Engineer: The target is a sporulation protein from Radiobacillus, or possibly one domain of it: MINKVLNMMKVGSAKVDLKLASRELKHGEHLTGVFELKGGWVSTKLKRLECDLVRECPGKKPEFIEPVKTLLTSKTINLGEQQEIAFSYLIPANLEPSSEDVKYCLRTKVVFMDDVKCVDSDEIVVKK

The starting nanobody, numbered sequentially along its chain, is: EVQLVESGGGLVQAGGSLRLSCVASGISISSDLLAWYRQPPGNERDWVATIWDEITTYADSVKGRFTVSRDNAKNTLYLQMNSLEPEDTATYYCWDEDERIWGQGTLVTVSS

This is the structural model for those sequences.
Amino acid sequence: MINKVLNMMKVGSAKVDLKLASRELKHGEHLTGVFELKGGWVSTKLKRLECDLVRECPGKKPEFIEPVKTLLTSKTINLGEQQEIAFSYLIPANLEPSSEDVKYCLRTKVVFMDDVKCVDSDEIVVKK
Amino acid sequence: EVQLVESGGGLVQAGGSLRLSCVASGISISSDLLAWYRQPPGNERDWVATIWDEITTYADSVKGRFTVSRDNAKNTLYLQMNSLEPEDTATYYCWDEDERIWGQGTLVTVSS
Repeated sequence: MINKVLNMMKVGSAKVDLKLASRELKHGEHLTGVFELKGGWVSTKLKRLECDLVRECPGKKPEFIEPVKTLLTSKTINLGEQQEIAFSYLIPANLEPSSEDVKYCLRTKVVFMDDVKCVDSDEIVVKK
Repeated sequence: EVQLVESGGGLVQAGGSLRLSCVASGISISSDLLAWYRQPPGNERDWVATIWDEITTYADSVKGRFTVSRDNAKNTLYLQMNSLEPEDTATYYCWDEDERIWGQGTLVTVSS
């Protein structure tokens, strides 16, 4: 019953999912992957895709570090269609390594022309 | 027009509870990074709590007492404040990081 309600609420909405080649990276390595976009039950136009690197520390406000990917477009995503957007991002040499007190995630946001938004969040580990 | 409107503030005795609401209009907040801030009298605006998707974070001073939540169907951000202390007296503001807009604020006064 709960799954049926969730499916009804999610059916017909666009989705974004980020598939990463690896979630553990060292400084100077490239974080690579693809953004998978799946259209809803009506065609819509993609307005922008933003993926940002965010640092989270307990007790502190989440901190924006820098953009990983920014795409401005007017591409149409048709009913049931899936599209992929590849990316490669160089991990900055000066990032504090991940620890119990320092976590990193990629915050992905896709905005469509009708002001529909979808998001995805993916934790990564930065090793020394 | 894009607006955030806070409500639910008022006078409450120490140890009491309040729930603040922040209703958004003109935008959908369902996917935004949302936050509560508070400005004690004569002081700067301080971060209180953030919600992104289902992830919540809290300032140390409110952790365990305050809970931020969101109702996407009502396009509303909430702050449940329990075990209130006089130091929680402030004007509380909601903030949408993605749209970079503030609400007008709602005053919370906690008396001993």

How does it sit?

Analyst: Every structure and binding change here is a computer prediction, with nothing measured. The binder's CDR1 meets a target strand: S31 hydrogen-bonds to the backbone of target K117 and rests against K117 and V119, while D32 forms a salt bridge with K117. In CDR3, D98 pairs with target K109 and E99 with K117. In CDR2, W52 lies against target R107 and V119. Binder Y37, W47, T50 and T57 meet the target loop running from G59 to P62.

Engineer: What does D98N do in CDR3?

Analyst: It ranks far lower, so the starting design remains the parent. Asparagine is about the size of aspartate but lacks the charge for the salt bridge with target K109, which probably matters. The variant has no reliable pose from which to read new contacts.

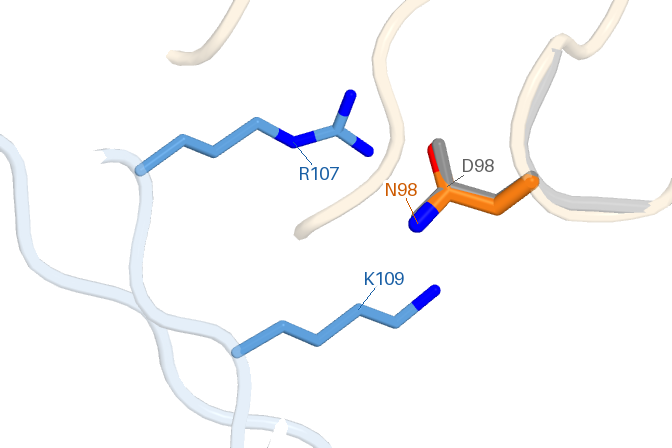
D98N laid onto the parent's pose near target R107 and K109, with the old side chain gray, the new one orange and target residues blue. Each close-up shows one of several predicted models, with close polar atoms joined by dashes; a bond that most other predictions lack is treated as absent in the text.

Engineer: And W52Y in CDR2?

Analyst: That ranks lower, and its placement is uncertain. Tyrosine is still aromatic, but its smaller ring may cover target R107 and V119 less well than tryptophan does.

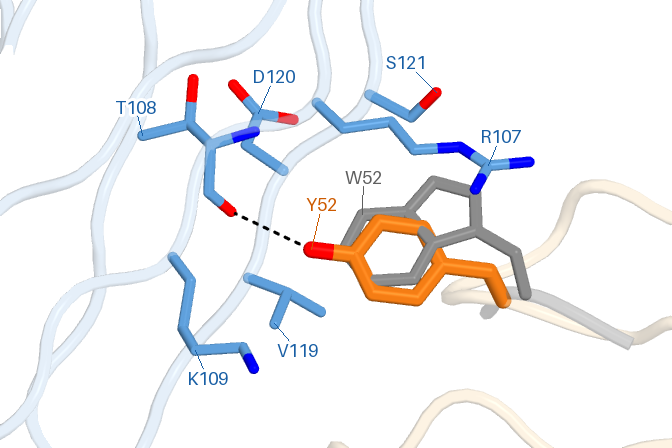
W52Y with target R107, T108, K109 and V119 to S121.

Engineer: How do S31A in CDR1 and Y58L in CDR2 fare together?

Analyst: The pair ranks higher and becomes the parent. A31 stays against target K117 but gives up serine's hydrogen bond and the V119 contact. Y58 only grazed target G59 and K60, and L58 grazes G59. These contacts don't explain the gain, and neither substitution can be credited alone.

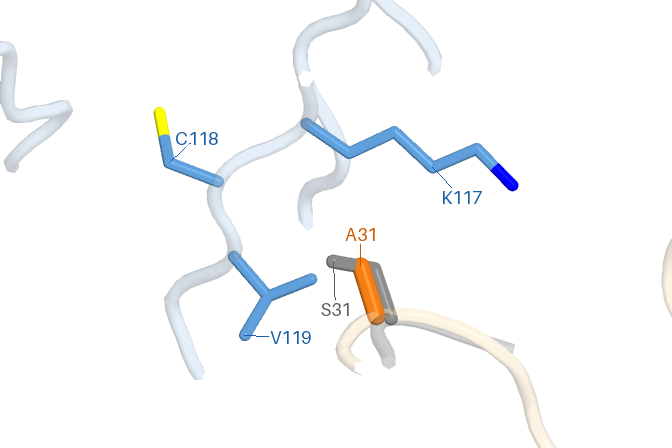
S31A with target K117, C118 and V119.

Engineer: What about W52E?

Analyst: It ranks far lower, with no dependable pose. In this parent, W52 spans target R107, V119, D120 and S121. Glutamate could in principle pair with the arginine, but it removes the broad ring and puts a negative charge near D120.

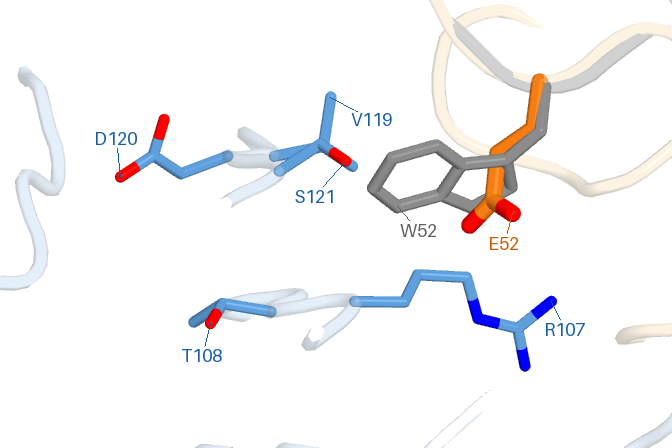
W52E laid onto the parent's pose near target R107, T108 and V119 to S121.

Engineer: Back in CDR1, how does D32Y compare?

Analyst: It comes out lower. The parent's D32 forms salt bridges with both target K109 and K117, which a neutral tyrosine cannot do. That is a likely cause, though the new pose is unresolved.

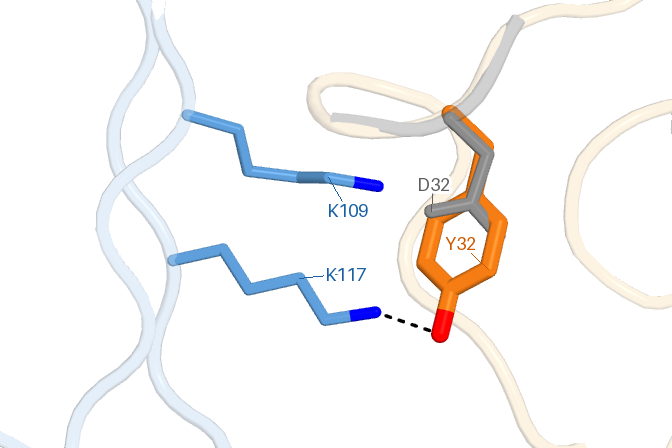
D32Y with target K109 and K117.

Engineer: What happens with T50R in CDR2?

Analyst: The design ranks far lower and has no settled position on the target. Binder T50 fits against target P62. A long, positive arginine may be too bulky there, and unwelcome beside the loop's lysines.

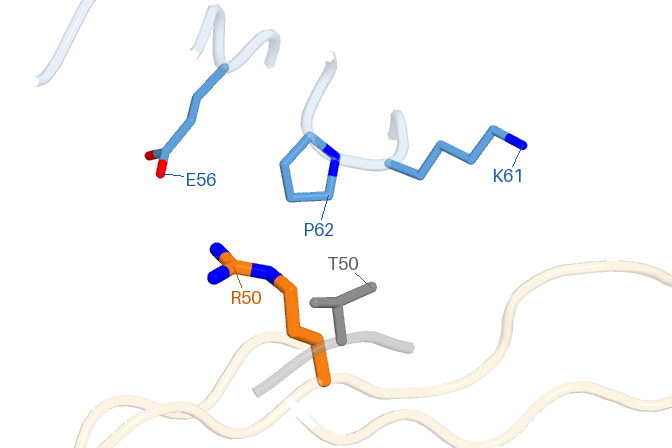
T50R with target E56, K61 and P62.

Engineer: And L33D in CDR1?

Analyst: It ranks higher and is carried forward. Leucine only brushed target R107, whereas aspartate forms a salt bridge with it. That pairing plausibly outweighs a possible repulsion that also appears, between binder D98 and target E50.

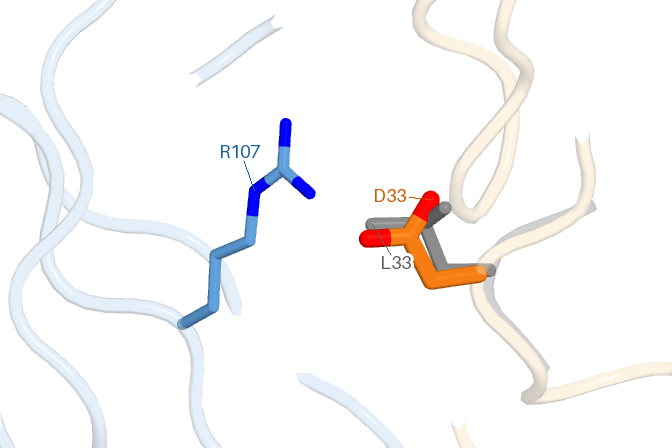
L33D with target R107.

Engineer: What does L58H change?

Analyst: The ranking is about level, so L58 stays. Histidine, like leucine, just skims target G59, suggesting little depends on this contact. Binder D98 is no longer close to target E50, without evident benefit.

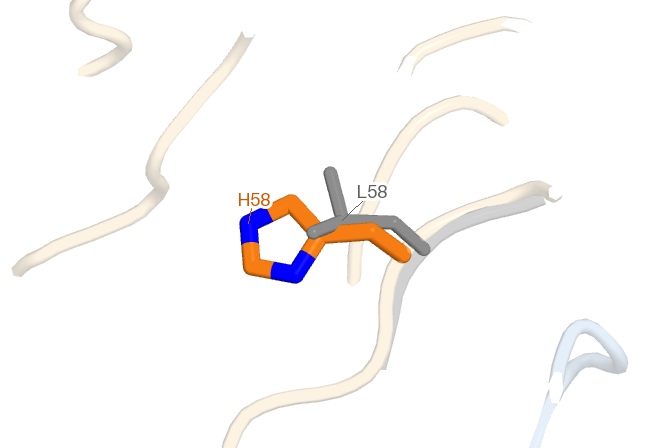
L58H, with no target residue close enough to be drawn.

Engineer: How about E99T in CDR3?

Analyst: It ranks about the same and isn't kept. Binder E99 paired with target K117 at the start, but has no steady contact in this parent, and neither does threonine. The approach of binder D98 to target E50 disappears here too.

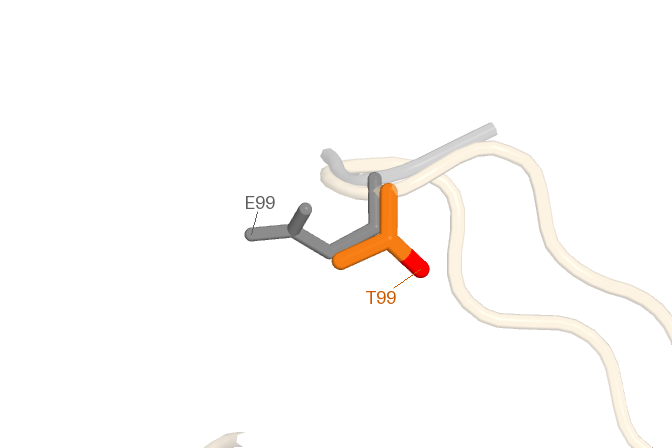
E99T, with no target residue close enough to be drawn.

Engineer: Where does W52P land?

Analyst: Far lower, without a trustworthy pose. Proline cannot cover the surface from target R107 to S121, and it may distort CDR2. Together with tyrosine and glutamate, it points to a need for tryptophan's large, flat ring.

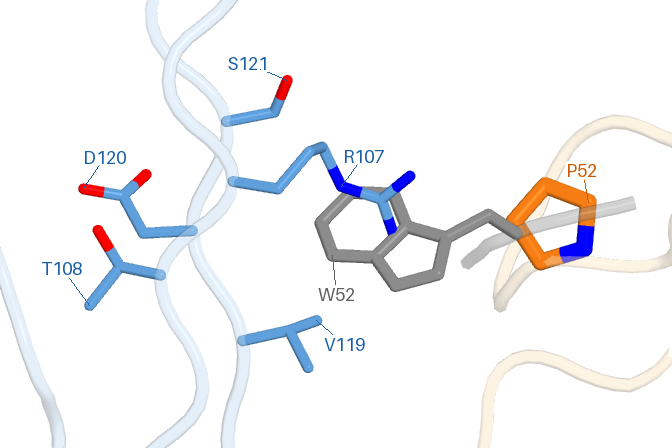
W52P with target R107, T108 and V119 to S121.

Engineer: What is the effect of A31V in CDR1?

Analyst: The rank is essentially unchanged, and alanine stays. A31 touches target K109 and K117, while valine touches K117 and V119. Binder S28 loses a backbone hydrogen bond to K117 and D32 loses its bridge to K109, but D98 also loses its like-charge approach to target E50. The gains and losses may cancel.

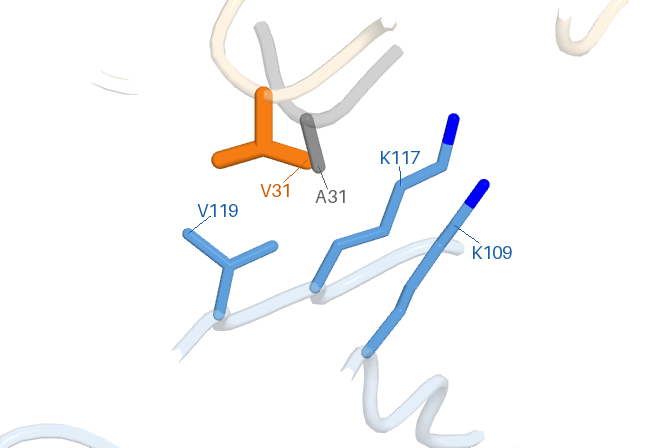
A31V with target K109, K117 and V119.

Engineer: And D98L?

Analyst: It ranks far lower. The salt bridge to target K109 is gone, and leucine makes only glancing contact with target R48, E50 and K117. Both neutral replacements at this position fare badly, so the bridge seems worth much more than relief from E50.

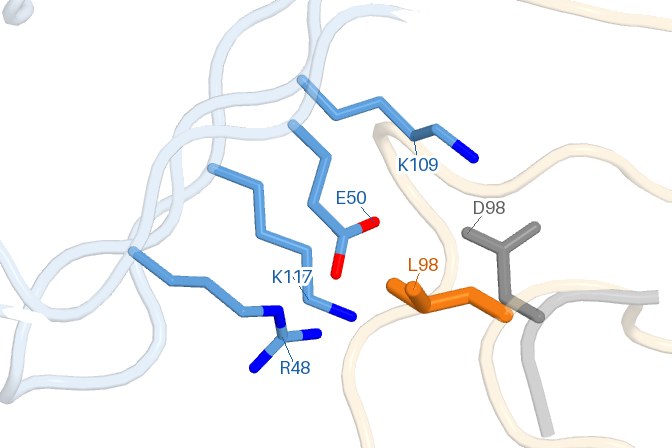
D98L with target R48, E50, K109 and K117.

Engineer: What comes of combining D32I and L58I?

Analyst: Together they rank far lower. I32 only grazes target K117, with the bridges to K109 and K117 gone, while I58 skims target G59 and K60, much like leucine. Binder W52 trades target S121 for K109, and binder D60 gains contact with G59, including a backbone hydrogen bond. Binder S28 loses its bond to K117, and D98 its proximity to target E50. Losing D32's charge would fit the D32Y result, but this trial cannot separate the substitutions.

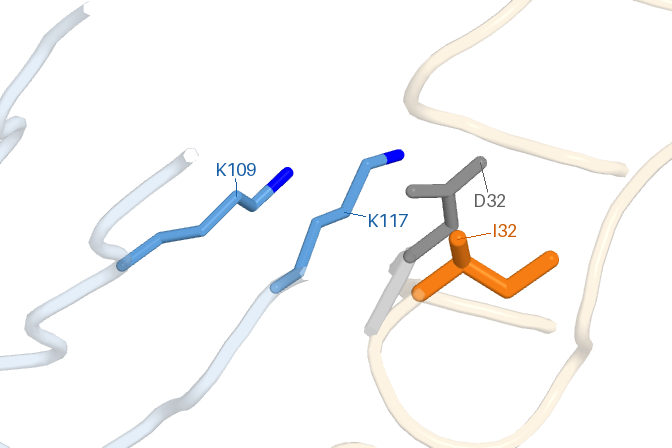
D32I with target K109 and K117.

Engineer: How does T57V do in CDR2?

Analyst: It ranks lower. Both side chains rest against target P62, so the contacts give no explanation. Valine has threonine's shape with a methyl in place of the hydroxyl, which hints that polarity is useful here.

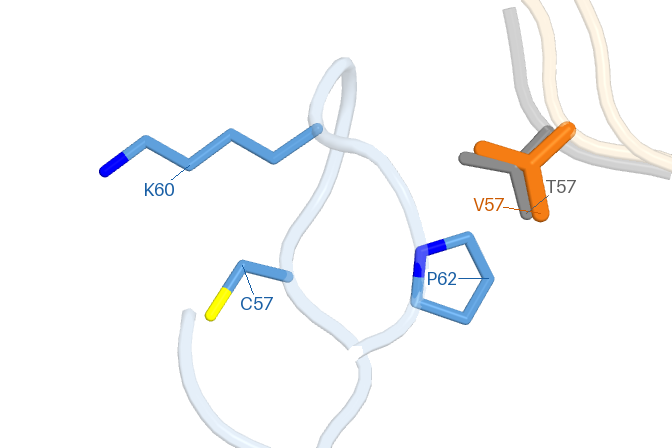
T57V with target C57, K60 and P62.

Engineer: What about T50N?

Analyst: This one ranks higher and becomes the parent. Asparagine sits against target P62 just as threonine did, with no new contact to account for the gain. Given the arginine result, a compact, neutral polar group may suit this spot.

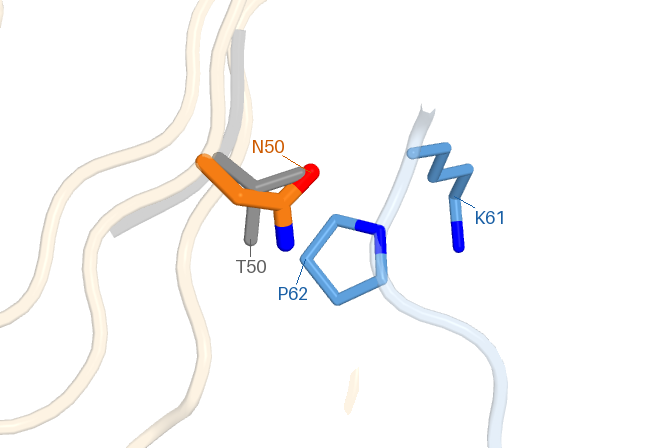
T50N with target K61 and P62.

Engineer: And I55Q in CDR2?

Analyst: It ranks about level, so the parent stands. Isoleucine lightly touches target E56 and S121, and glutamine hydrogen-bonds to S121. The new bond may only repay the cost of taking those polar groups away from water.

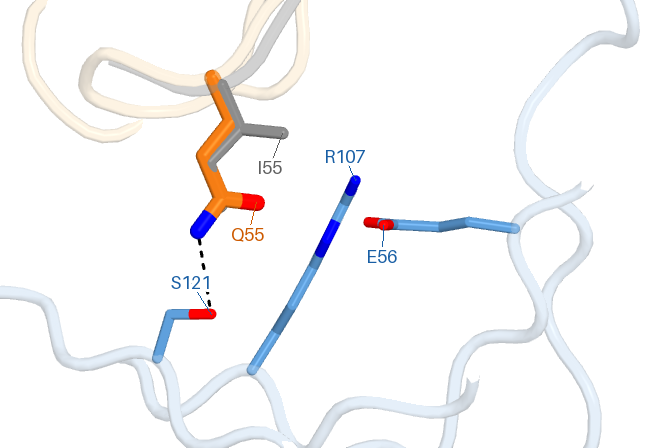
I55Q with target E56, R107 and S121.

Engineer: Which design is best overall?

Analyst: The one carrying S31A, L33D, T50N and Y58L. It ranks far higher than the start, and its predicted interface is moderately confident. Its sequence is: EVQLVESGGGLVQAGGSLRLSCVASGISISADDLAWYRQPPGNERDWVANIWDEITTLADSVKGRFTVSRDNAKNTLYLQMNSLEPEDTATYYCWDEDERIWGQGTLVTVSS

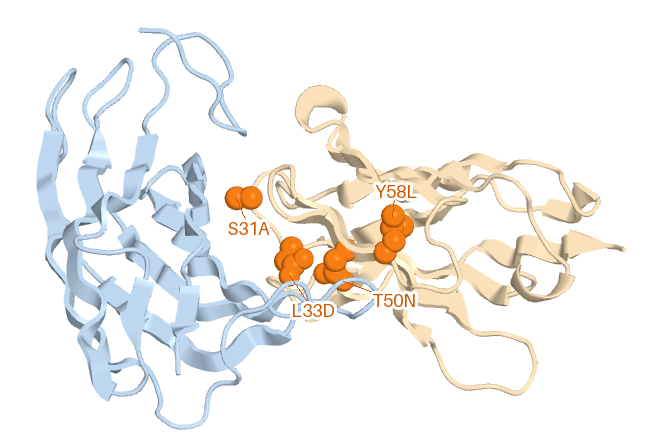
The final complex, with the target pale blue, the binder pale orange and the side chains that differ from the start as orange spheres.

Engineer: So what does this target want from a binder?

Analyst: The predictions favor acidic side chains facing its basic strands: binder D32 with target K109 and K117, D33 with R107, and D98 with K109. They also favor tryptophan at binder position 52, covering target R107 and V119 to S121. Against target P62, they prefer compact polar residues, binder N50 and T57. Framework Y37 and W47 line the same loop, though no trial tests them. Binder positions 31, 55, 58 and 99 show some tolerance.

For predicted binding, avoid removing the charge at binder position 32 or 98, replacing W52, or putting arginine at 50 or valine at 57.